Interviewer: The target is the divalent-cation tolerance protein CutA from Desulfurella: MSDFVIILTTSDKKETLERIANYLVEQRLAACCQIIGLIESFYIYEGKFEHTDEYLCIIKTHSSLYNKVESAIKLLHNYKTPEIVEIDIQKLNLDYLKWMKEILNI

The starting nanobody, numbered sequentially along its chain, is: DVQLVESGGGLVQPGGSLRLSCVASGFDFSQSVLGWVRQAPGKGLEWVSDIYRAGRAFYADSVKGRFAISRDNAKNTLYLQMNRLKPEDTAVYYCARHSLEFLKKLAKGEAIAGQGTQVTVSS

Designer: All structures and outcomes here are computed predictions rather than measurements, so real binding may differ.

Interviewer: In the computational model, does the binder mutation Leu100Gly tighten or loosen the complex?

Designer: It loosens it greatly. Leu100 rests against target Lys68, Ser71 and Ala72 and makes a backbone hydrogen bond to target Tyr23. With glycine, no reliable binding arrangement emerges, probably because it removes the packing side chain and makes the backbone more flexible. The starting design remains the incumbent.

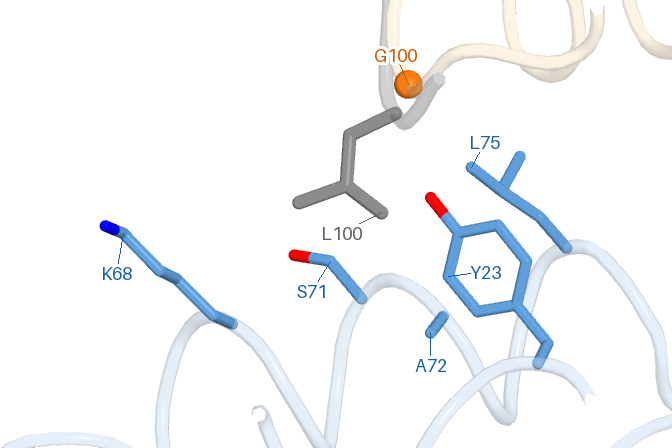
Leu100Gly, with the old side chain in gray, the new residue in orange, and target Tyr23, Lys68, Ser71, Ala72 and Leu75 in blue. Throughout, dashed lines are the polar contacts of just the one model drawn; the discussion ignores those that don't recur across predictions.

Interviewer: Is predicted binding better after Leu103Phe, or not?

Designer: Better, yes. Both residues sit against target Tyr23, Leu75 and Leu76, but the larger aromatic ring may fill that hydrophobic patch more fully. Binder Ala54 also gains a backbone hydrogen bond to target Glu26. Phe103 is carried forward.

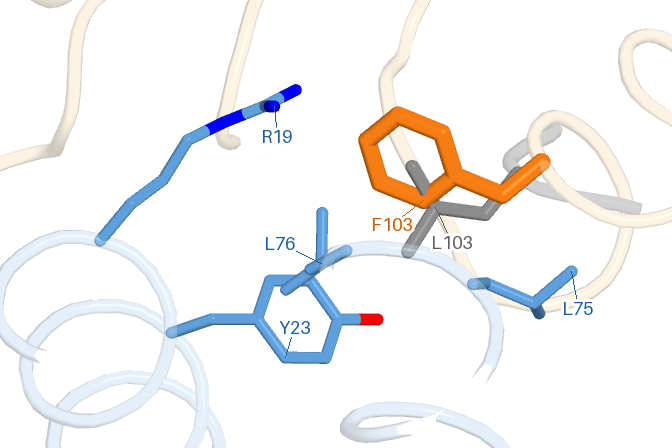
Leu103Phe beside target Arg19, Tyr23, Leu75 and Leu76.

Interviewer: Does Tyr52Arg give better predicted affinity than the incumbent has?

Designer: No, far poorer. Tyr52 lies across target Arg19, Asn22, Tyr23 and Glu26, whereas the arginine variant cannot be placed with confidence. Losing the ring and bringing a positive charge near target Arg19 could both hurt. Tyrosine stays.

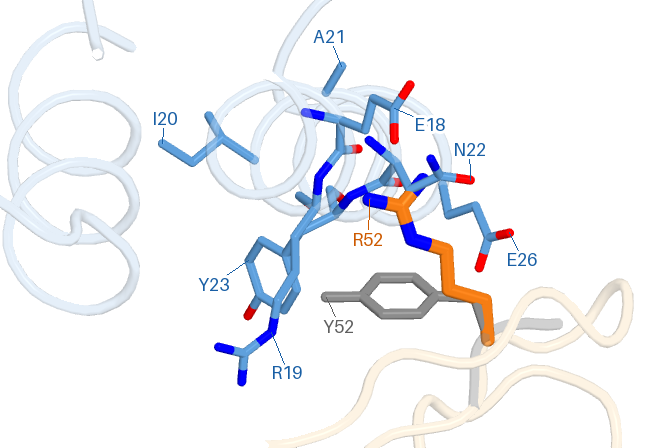
Tyr52Arg laid onto the earlier design's pose, with target Arg19, Asn22, Tyr23 and Glu26.

Interviewer: True or false: relative to the incumbent, Arg53Ile is expected to favor binding.

Designer: True. Either residue touches target Glu26 and hydrogen-bonds to it through the backbone, so the contacts don't explain the gain. Perhaps a compact, branched hydrocarbon suits the nonpolar stretch of that glutamate's side chain. Ile53 joins the incumbent.

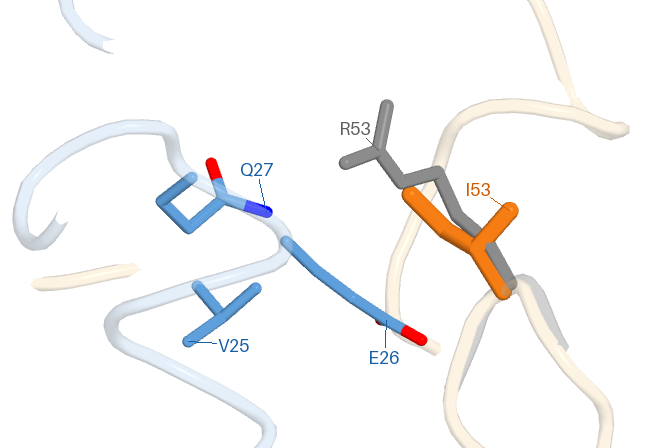
Arg53Ile beside target Val25, Glu26 and Gln27.

Interviewer: Characterise the modelled effect of Asp50Trp on binding.

Designer: Unfavorable: binding suffers badly. Asp50 forms a salt bridge with target Arg19, and with tryptophan the model finds no convincing complex. A bulky, neutral ring cannot replace that charge pairing and may crowd the site. Aspartate stays.

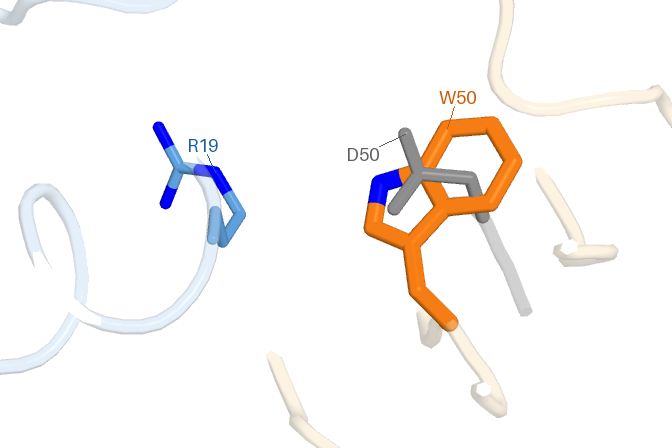
Asp50Trp beside target Arg19.

Interviewer: What happens to predicted binding if we go with Phe58Ser?

Designer: It gets much weaker. Phe58 spreads over Glu15, Glu18, Arg19 and Asn22 on a target helix, while the serine variant has no dependable placement. Even charged residues offer carbon surfaces to a ring, and serine is probably too small to cover them. Phenylalanine stays.

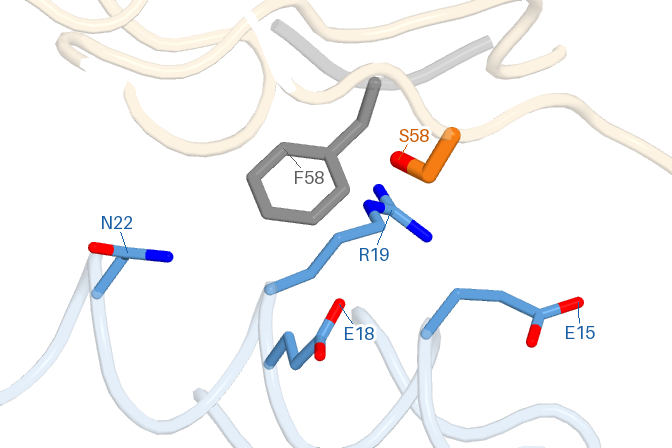
Phe58Ser beside target Glu15, Glu18, Arg19 and Asn22.

Interviewer: In this round, does Ile53His tighten or loosen the modelled complex?

Designer: It loosens it. Histidine keeps the backbone hydrogen bond and packing with target Glu26, and binder Arg56 even gains contact with target Asn22. That leaves the decline unexplained, though a flat, polar ring may fit less well. Isoleucine stays.

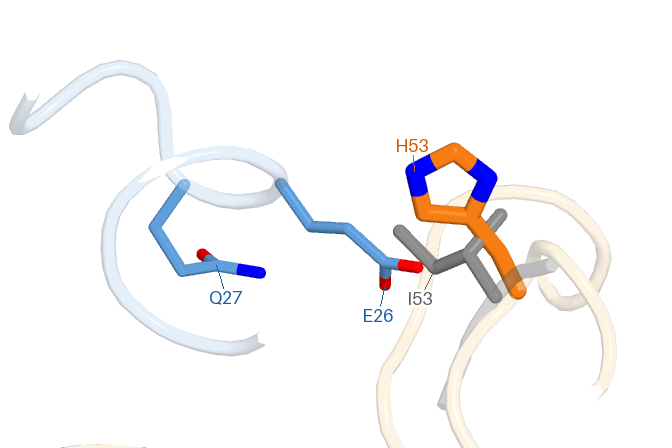
Ile53His beside target Glu26 and Gln27.

Interviewer: Is computed binding better after Ile53Ser, or not?

Designer: No, it's worse. Serine keeps the backbone bond to target Glu26 but trades packing for another hydrogen bond. Binder Tyr52 loses contact with target Arg19, and binder Ala54 loses its bond to target Glu26. The new polar contact apparently fails to repay those losses, so the incumbent holds.

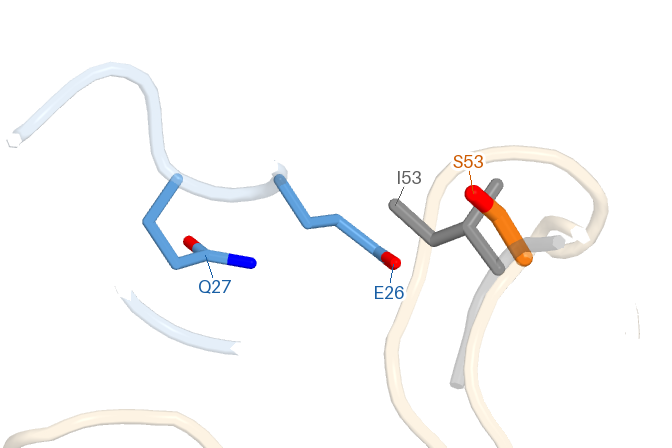
Ile53Ser beside target Glu26 and Gln27.

Interviewer: Does Leu100Thr give better expected affinity than the incumbent has?

Designer: No, much poorer. The backbone hydrogen bond to target Tyr23 survives, but leucine's packing against target Tyr23, Ser71 and Ala72 disappears. Threonine is shorter and more polar, and the backbone bond alone seems insufficient. Leucine stays.

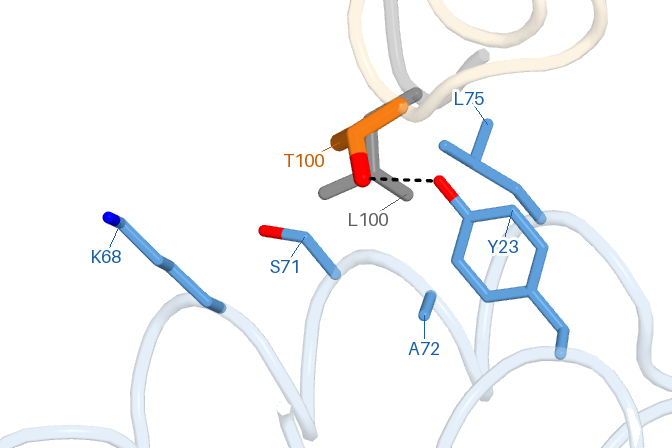
Leu100Thr beside target Tyr23, Lys68, Ser71, Ala72 and Leu75.

Interviewer: True or false: relative to the incumbent, Ile53Val is predicted to favor binding.

Designer: False; predicted binding is about the same. Valine preserves both interactions with target Glu26, and binder Arg56 picks up contact with target Asn22. Like isoleucine, valine is nonpolar and branches next to the backbone, which may matter more than one extra carbon. The incumbent keeps Ile53.

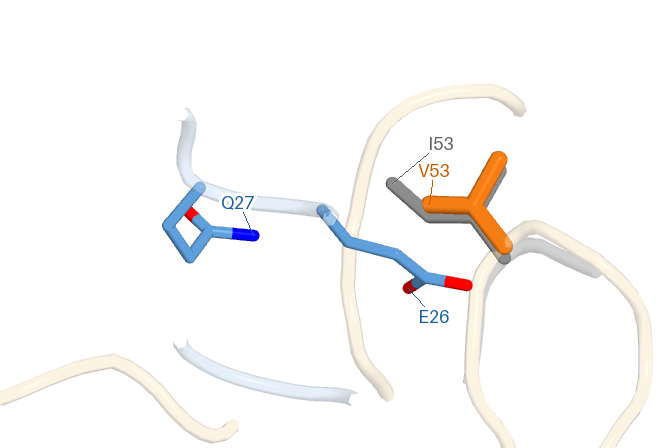
Ile53Val beside target Glu26 and Gln27.

Interviewer: Characterise the computed effect of Ile53Asn on binding.

Designer: Unfavorable: binding suffers. Asparagine retains the backbone bond and packing with target Glu26, but binder Leu100 loses touch with target Ser71. Arginine, histidine, serine and asparagine all trail isoleucine, suggesting a preference for a branched hydrocarbon here. The mutation is dropped.

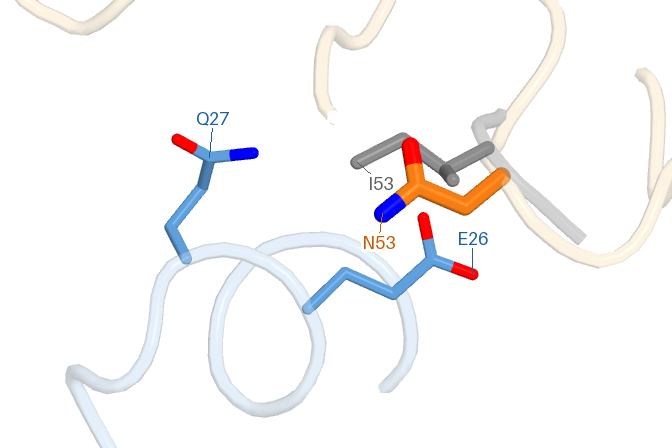
Ile53Asn beside target Glu26 and Gln27.

Interviewer: What happens to modelled binding with Leu100Trp?

Designer: It gets far weaker. Tryptophan still meets target Ser71 and Ala72 and reaches Leu75, but loses both packing and the backbone hydrogen bond with target Tyr23. Its bulk may displace the loop. Given the glycine and threonine results, this spot seems to need leucine's size and shape, and leucine stays.

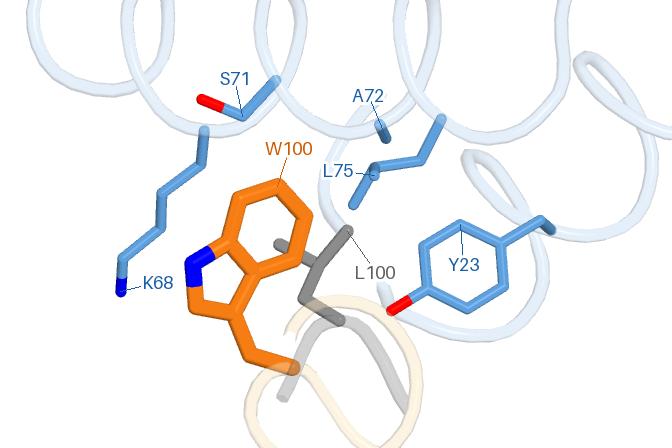
Leu100Trp beside target Tyr23, Lys68, Ser71, Ala72 and Leu75.

Interviewer: In the model, does Ser99Arg tighten or loosen the complex?

Designer: It loosens it sharply. Serine and arginine both only graze target Tyr23, and binder Arg56 gains contact with target Asn22, so the contacts don't account for the drop. Serine stays.

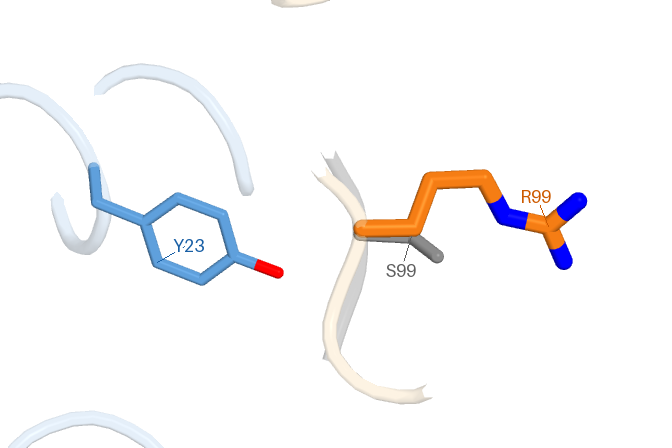
Ser99Arg beside target Tyr23.

Interviewer: Is predicted binding better after Ser99Lys, or not?

Designer: No, it's far worse. Lysine, like serine, just brushes target Tyr23, so again the contacts offer no explanation. Two long, positive side chains fare alike, hinting that length or charge is unwelcome here, though these rounds cannot separate the two. The incumbent holds.

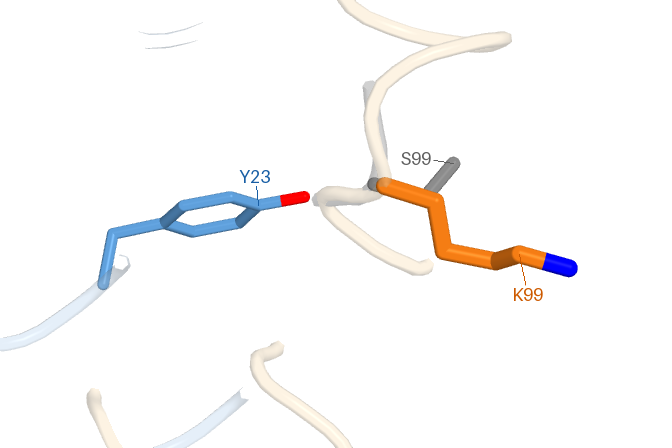
Ser99Lys beside target Tyr23.

Interviewer: Does Lys104Ala give better computed affinity than the incumbent has?

Designer: No, about equal. Lysine leans on target Leu75, which alanine scarcely reaches. That contact and the positive charge therefore seem to contribute little. With nothing gained, Lys104 stays.

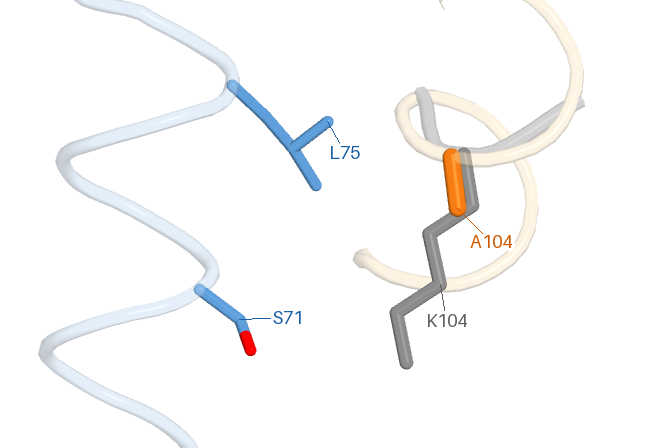
Lys104Ala beside target Ser71 and Leu75.

Interviewer: True or false: relative to the incumbent, Val33Ile is expected to favor binding.

Designer: True. Valine only skims target Glu26 and Gln27, whereas isoleucine settles against target Tyr23 and Gln27. The extra carbon plausibly closes a small gap while preserving the branched shape. Ile33 is carried forward.

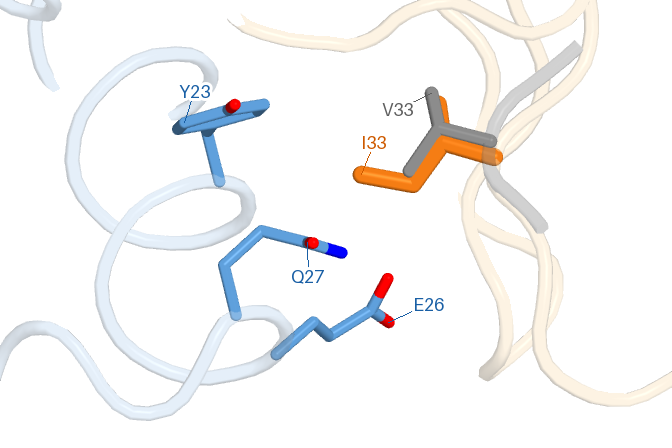
Val33Ile beside target Tyr23, Glu26 and Gln27.

Interviewer: Which design comes out best overall?

Designer: The one combining Val33Ile, Arg53Ile and Leu103Phe. It is predicted to bind far better than the starting nanobody, with a confidently modelled interface. Its sequence is: DVQLVESGGGLVQPGGSLRLSCVASGFDFSQSILGWVRQAPGKGLEWVSDIYIAGRAFYADSVKGRFAISRDNAKNTLYLQMNRLKPEDTAVYYCARHSLEFFKKLAKGEAIAGQGTQVTVSS

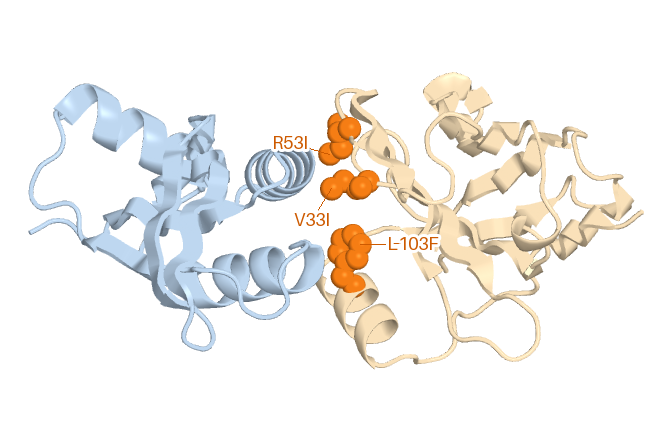
The final complex, with the target in pale blue, the binder in pale orange, and the side chains from Val33Ile, Arg53Ile and Leu103Phe as orange spheres.

Interviewer: What does this target want from a binder?

Designer: The predictions favor closely fitted nonpolar and aromatic side chains against its helices, especially around target Tyr23. On the binder, that means isoleucine at 33, leucine at 100, and phenylalanine at 103, which also covers target Leu75 and Leu76. They favor binder Tyr52 and Phe58 along the target stretch from Glu15 to Glu26, binder Asp50 paired with target Arg19, and isoleucine or valine at binder position 53 beside target Glu26.

Binder Trp47 also contacts target Arg19, and binder Arg56, Asp61 and Lys64 form salt bridges with target Glu18, Lys13 and Glu15 respectively, but no round tests their importance. Binder position 104 tolerates alanine.

The predictions disfavor giving up the binder's rings at 52 and 58, replacing its acid at 50 with a bulky ring, and putting polar residues at 53 or long, positive ones at 99. At 100, they disfavor both shrinking and enlarging the leucine.